Engineer: The target is an MTH865 family protein from Euryarchaeota: MGNIEEELREQFFEAFSPATYPISNQMDLVPTLPNGMSTRFESGDFSMTVIELSMRLSDKQDFPYETVEDLIEDLIDGMKEKGII

The starting antibody Fv, with heavy (H:) and light (L:) chains each numbered sequentially, is: VH: EVQLQESGPSLVKPSQTLSLTCSVTGDSSNILFWSWIRKFPGNKLEYMGYIMFDGETNYHPSLKSRISITRDTSKNQYYLQLNSVTTEDTATYYCASGDGGVWGAGTTVTVSS VL: DIVLTQSPATLSVTPGDSVSLSCRASQSVGDDLHWYQQKSHESPRLLIKYATTLVSGIPSRFSGSGSGTDFTLSINSVETEDFGMYFCQQDLNLQYTFGGGTKLEIK

A model of the two together, with the target as the first chain:
């Protein structure tokens, strides 16, 4: 049985690793996303776009991020704190 | 602190195009999209549509044939255009940040002969 | 379109009363339901986001509850400054709609 967290980490890495780091704000991520702010992450019943995640997690992100790994860790931690996963 | 202000005509004749401007001042670097909302007489609110910071738009289906939302990023301004207005378009028009946290003061537009 | 139905349309109360305002969605919106206040001659003001989260700066006498289709805004001990319109709004899949509003007025 797949772990939602593991599946999302993989998807986040694929989507966000092409950006040029360090990133200073969430708008820096958009040019390299497959579908811009409408890029969607899915695992089982979980489904959210980048803009939905950004709105829910705006108070849980601490830009700048020096690496994609730092960004992903804060995303996952924020989602857990908000009960999204 | 971000501030939004709507501007445009207060009176428009039926069949004409309503054009409004939302001017944004202050640090808006963390705002991803901008919305237009209107309030009819009788206190009904209607979400009209939004424009993303990257230019993508989404419109209420009932307005899709008549509405256009555009922007000028160099002026930090967002524009609403509503074609072929009728008296039923009489409302107070607001622009707002996408998360609903910041609203303009609103501008009342009357559509009348 | 997801239709939000607010009830009652008008609620007349005396300051100090506690009240509950209802919002029903025509289909499930999960917790993508938000509450706004609009006083006379003012712009809407966000009170509650995501059904239950109180916005910073909003008095704690306001609270939200519910999920799916059935949502409630509660005001514990209404103050004179609370009279005005209250709207629910949903944004499931960025498909935005507002409820018809509840007018809270002094009895």
């Amino acid at each position: 049985m797949g772990n939602i967290e593991e599946e999302l980490r993989e998807q986040f890495f694929e989507a966000f690793s092409p950006a040029t780091y360090p990133i200073s704000n969430q708008m820096d991520l958009v040019p390299t996303l497959p579908n811009g702010m409408s890029t969607r992450f899915e695992s089982g019943d979980f489904s959210m776009t980048v803009i939905e995640l950004s709105m829910r997690l705006s108070d849980k992100q601490d830009f700048p991020y020096e690496t994609v790994e730092d960004l992903i860790e804060d995303l996952i931690d924020g989602m857990k704190e908000k009960g999204i996963i | 602190e971000v501030q939004l202000q709507e501007s445009g005509p207060s009176l428009v004749k039926p069949s004409q195009t309503l054009s409004l401007t939302c001017s944004v001042t202050g640090d808006s670097s963390n705002i991803l999209f901008w919305s237009w909302i209107r309030k009819f007489p009788g206190n009904k609110l209607e979400y009209m549509g939004y424009i993303m910071f990257d230019g993508e738009t989404n419109y209420h289906p009932s307005l899709k044939s008549r509405i256009s939302i555009t922007r000028d990023t160099s002026k930090n301004q967002y524009y609403l255009q509503l074609n072929s207005v009728t008296t039923e378009d009489t409302a107070t028009y607001y622009c707002a940040s996408g998360d609903g946290g910041v609203w303009g003061a609103g501008t009342t537009v009357t559509v009348s002969s | 379109d997801i239709v939000l139905t607010q009830s009652p349309a008008t609620l007349s109360v005396t300051p100090g009363d506690s009240v509950s305002l209802s919002c029903r969605a025509s289909q499930s919106v999960g917790d993508d339901l938000h509450w706004y206040q609009q006083k006379s001659h003012e712009s809407p003001r966000l009170l509650i986001k995501y059904a239950t989260t109180l916005v910073s700066g909003i008095p704690s006498r306001f609270s939200g509850s519910g999920s799916g289709t059935d949502f409630t805004l509660s005001i514990n001990s209404v103050e004179t400054e609370d009279f005005g319109m209250y709207f629910c709004q949903q944004d499931l899949n960025l498909q935005y709609t507002f409820g018809g509003g509840t007018k809270l007025e002094i009895k």

Analyst: All structures and binding outcomes here are computed predictions, not measurements.

Engineer: Does the antibody bind better with H:F33M and L:Q95K?

Analyst: No, it is predicted to bind worse. H:Phe33 in CDR-H1 rests against target Ile51 and Met55, while L:Gln95 has no stable contact. The mutant has no reliable pose, so neither mutation can be singled out.

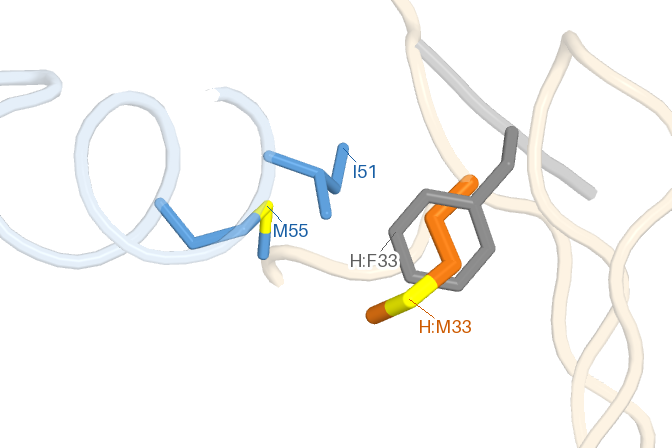
H:F33M beside target Ile51 and Met55, with the old side chain gray, the new one orange and target residues blue. In every panel, a dashed line is a polar contact in that particular model; some don't hold up in repeat predictions, and the text doesn't count them.

Engineer: Would a mutant with H:F33M and H:F53K bind less well than the incumbent, our best design so far?

Analyst: Yes, less well in the prediction. H:Phe53 in CDR-H2 lies against target Met27, Val30 and Met37, so this pair removes both aromatic rings from hydrophobic surface. Where their replacements sit is uncertain, and the starting design stays.

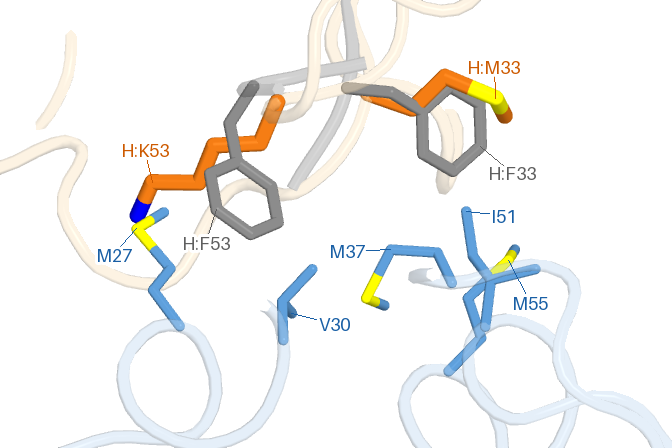
H:F53K and H:F33M laid onto the earlier pose, with target Met27, Val30, Met37, Ile51 and Met55.

Engineer: Hypothetically, would H:N30L with L:Y96V make binding worse or better?

Analyst: Neither, as modelled. H:Asn30 grazes target Gln26, whereas leucine settles against target Asn25. Valine loses the faint contact of L:Tyr96 with target Met55, whose backbone gains a hydrogen bond from L:Tyr50. These changes may offset each other, and neither mutation is kept.

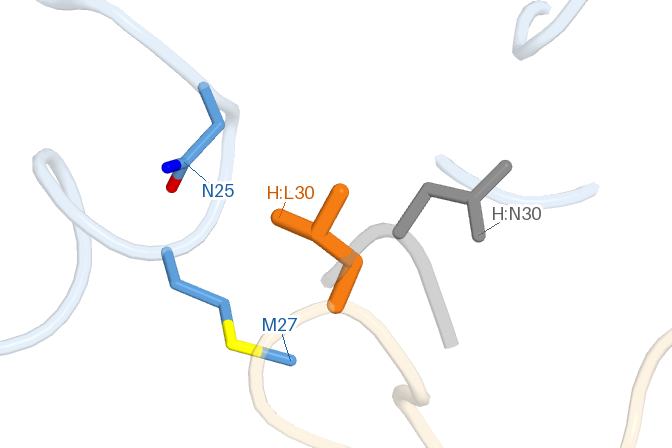
H:N30L with target Asn25 and Met27.

Engineer: Does binding improve with H:E56N and L:D32S?

Analyst: Yes, predicted binding improves, making this the incumbent. H:56 has no lasting contact before or after. In CDR-L1, L:Asp32 forms a salt bridge with target Arg56, which serine only brushes, so the contacts don't explain the gain. Both mutations remove negative charge, which may suit this acidic target.

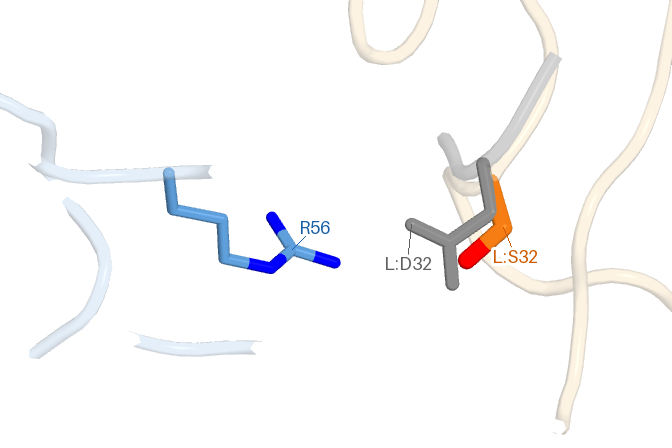
L:D32S with target Arg56.

Engineer: Would adding H:F53V and L:Y50E weaken binding?

Analyst: Yes, binding is expected to weaken. The incumbent has H:Phe53 on its hydrophobic patch and L:Tyr50, in CDR-L2, against target Arg56. Glutamate could in principle pair with arginine, but it lacks tyrosine's broad packing face. The mutant cannot be placed confidently enough to check that explanation.

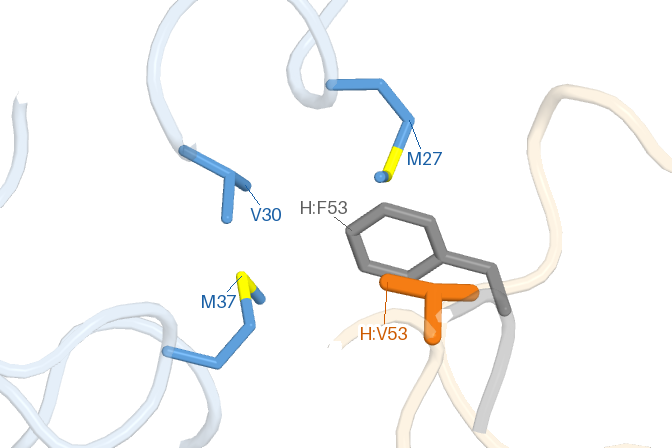
H:F53V with target Met27, Val30 and Met37.

Engineer: Would H:I31M with H:F53I hurt or help?

Analyst: Neither: computed binding is about the same, so the incumbent stays. H:Ile31 only skims target Met27, and methionine there makes no consistent contact. H:Ile53 keeps target Met27 and Met37 but loses Val30, suggesting that an aromatic ring is dispensable here.

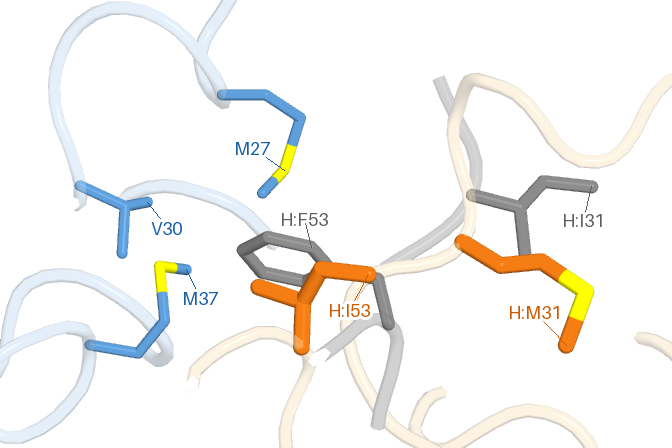
H:F53I and H:I31M with target Met27, Val30 and Met37.

Engineer: Does the antibody bind better with H:F53T and L:Y50R?

Analyst: No, far worse by prediction, with no dependable pose. Threonine offers the hydrophobic patch less surface than H:Phe53, and arginine puts a positive charge where L:Tyr50 meets target Arg56. Repulsion is plausible, though the effects aren't separated.

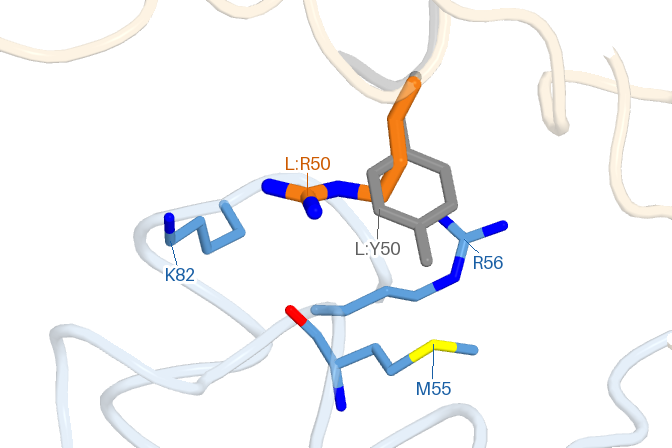
L:Y50R laid onto the earlier pose, with target Met55, Arg56 and Lys82.

Engineer: Would the H:F53V and L:Y50I mutant bind less well than the incumbent?

Analyst: Yes, far less well in the model, and its placement is unresolved. The loss exceeds that of H:F53V with L:Y50E, which points to L:50. Branched, nonpolar isoleucine is probably a poor substitute for a flat ring against target Arg56.

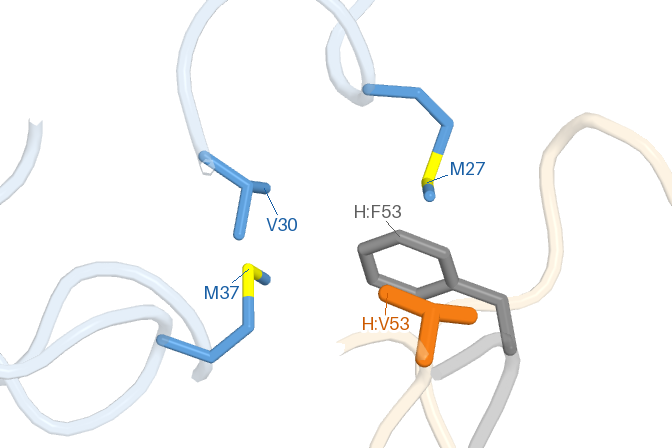
H:F53V with target Met27, Val30 and Met37.

Engineer: Would H:M52L alone make binding worse or better?

Analyst: Better, the prediction says, and it is carried forward. In the incumbent, H:Met52 of CDR-H2 contacts target Ile51, while leucine engages both Ile51 and Met37. Its branched, less flexible side chain may fit more snugly between these hydrophobic residues.

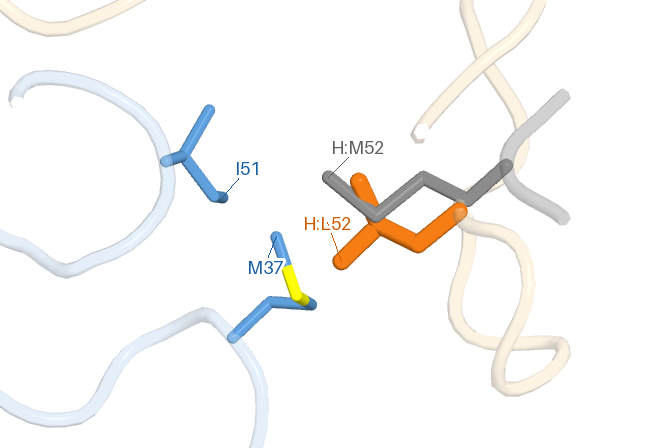
H:M52L with target Met37 and Ile51.

Engineer: Do H:L32Y and L:D31A improve binding?

Analyst: No, modelled binding is far worse. H:Leu32 sits against target Gln26 and Met37, and L:Asp31 forms a salt bridge with target Arg56. Alanine cannot keep that bridge and tyrosine may be too bulky, but no trustworthy pose shows which matters more.

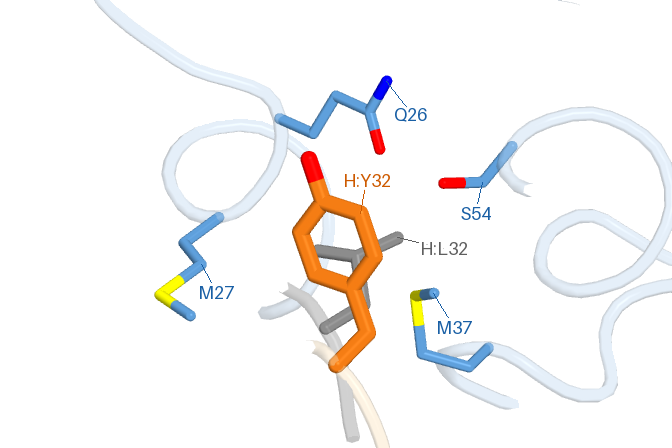
H:L32Y with target Gln26, Met27, Met37 and Ser54.

Engineer: Would the H:L32W and L:Y50E mutant bind less well?

Analyst: Yes, a large loss is predicted, again without a settled pose. Tryptophan may crowd the space that H:Leu32 occupies beside target Gln26 and Met37, while glutamate removes the ring lying against target Arg56. Either could contribute.

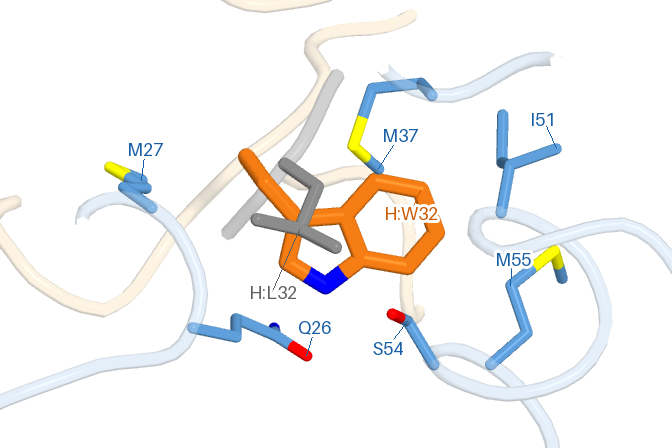
H:L32W with target Gln26, Met27, Met37, Ile51, Ser54 and Met55.

Engineer: On the present incumbent, would H:F33M and H:F53K make binding worse or better?

Analyst: Far better, as computed, and this mutant becomes the incumbent. H:Met33 keeps target Met55 but gives up Ile51. H:Lys53 retains only target Met27, presumably through its hydrocarbon stem. H:Leu32 trades target Gln26 for Ile51, L:Leu94 leaves target Ile51, and H:Asn30 loses a backbone hydrogen bond to target Gln26.

These contacts don't readily explain so large a gain. The same pair is unfavorable in the starting design, so its value apparently depends on some combination of H:M52L, H:E56N and L:D32S.

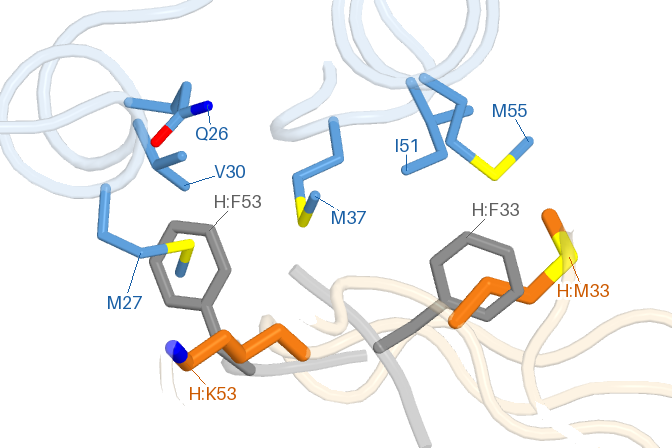
H:F53K and H:F33M with target Gln26, Met27, Val30, Met37, Ile51 and Met55.

Engineer: Does the antibody bind better with H:D54T and L:Y50F?

Analyst: No, predicted binding is far worse, and the pose moves. H:Asp54 contacts target Val30 and Met37 and hydrogen bonds to the Met37 backbone. Threonine keeps only the Met37 packing, and H:Leu52 loses that residue.

L:Phe50 still meets target Arg56 and adds Asp59, H:Leu32 gains target Gln26 and Met27, and L:Asp31 gains a salt bridge to target Lys82. These additions may not compensate for poorer anchoring around target Met37, though losing the tyrosine hydroxyl could also matter.

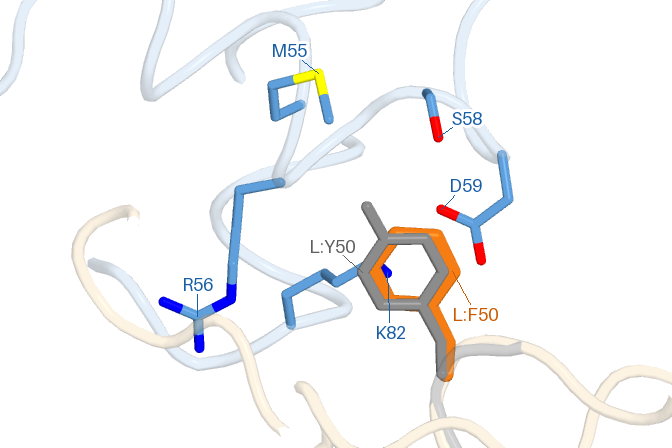
L:Y50F with the old binder laid onto the new pose, showing target Met55, Arg56, Ser58, Asp59 and Lys82.

Engineer: Would L:Q95K alone weaken binding?

Analyst: No, expected binding is about the same, and the mutation isn't kept. Neither glutamine nor lysine at this CDR-L3 position engages the target steadily. H:Lys53 picks up target Met37, without evident benefit.

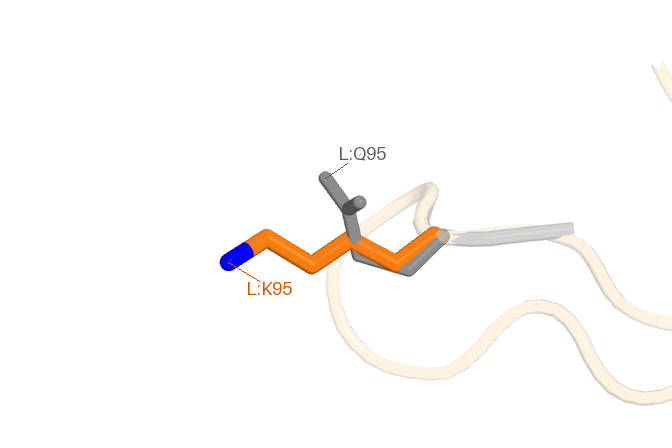
L:Q95K, with no target residue near enough to draw.

Engineer: Hypothetically, would H:D99L and L:L94K hurt or help?

Analyst: They hurt greatly in the prediction. H:Asp99 in CDR-H3 lightly touches target Met55, and L:Leu94 now rests against target Glu52. Leucine near methionine and lysine near glutamate sound complementary, yet no credible pose emerges, and the cause remains unclear.

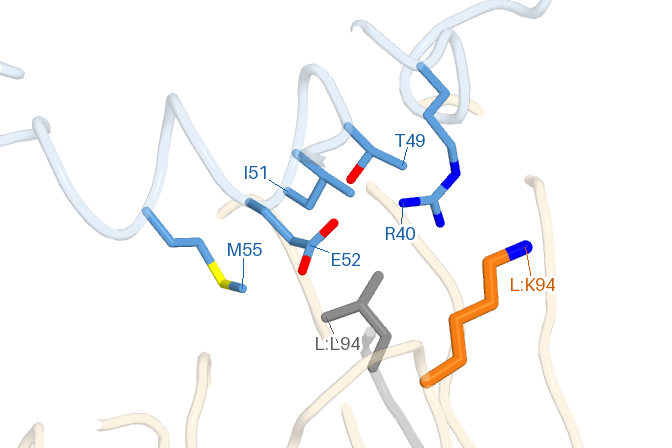
L:L94K laid onto the earlier pose, with target Arg40, Thr49, Ile51, Glu52 and Met55.

Engineer: Which design is best overall?

Analyst: The one carrying H:F33M, H:M52L, H:F53K, H:E56N and L:D32S. It has a confidently modelled interface and is predicted to bind far better than the start. Its sequence is: VH: EVQLQESGPSLVKPSQTLSLTCSVTGDSSNILMWSWIRKFPGNKLEYMGYILKDGNTNYHPSLKSRISITRDTSKNQYYLQLNSVTTEDTATYYCASGDGGVWGAGTTVTVSS VL: DIVLTQSPATLSVTPGDSVSLSCRASQSVGDSLHWYQQKSHESPRLLIKYATTLVSGIPSRFSGSGSGTDFTLSINSVETEDFGMYFCQQDLNLQYTFGGGTKLEIK

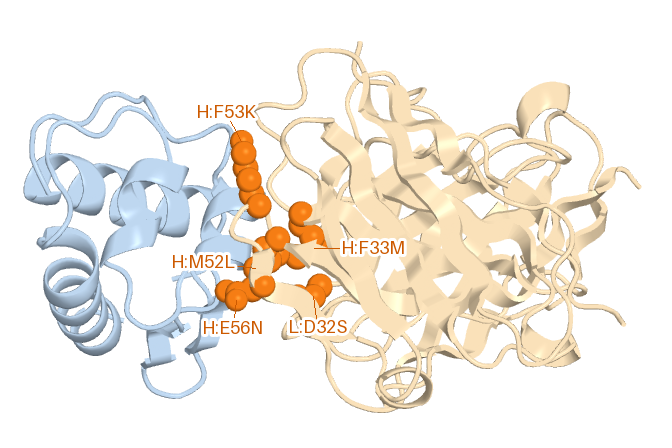
The final complex, with the target pale blue, the binder pale orange and side chains that differ from the start as orange spheres.

Engineer: What does this target want from a binder?

Analyst: The predictions favor aliphatic packing on its methionine-rich surface: H:Leu32 and H:Leu52 against target Met37 and Ile51, H:Met33 against target Met55, and H:Lys53 against target Met27. The last two help as a pair, and only with the earlier mutations present. Only H:M52L shows a benefit in isolation.

Around that core, they favor keeping H:Asp54 for its hydrogen bond to the target Met37 backbone, L:Leu94 beside target Glu52, and both acidic L:Asp31 and aromatic L:Tyr50 at target Arg56. Neutral polar residues at H:56 and L:32 are jointly preferred to acids.

They disfavor large aromatics at H:32 and replacements of L:Tyr50, as well as the mutants carrying L:D31A, H:D54T, or H:D99L with L:L94K. Each warning comes from paired mutations, so individual blame is uncertain, and a rejected pair can deserve another look once its surroundings change.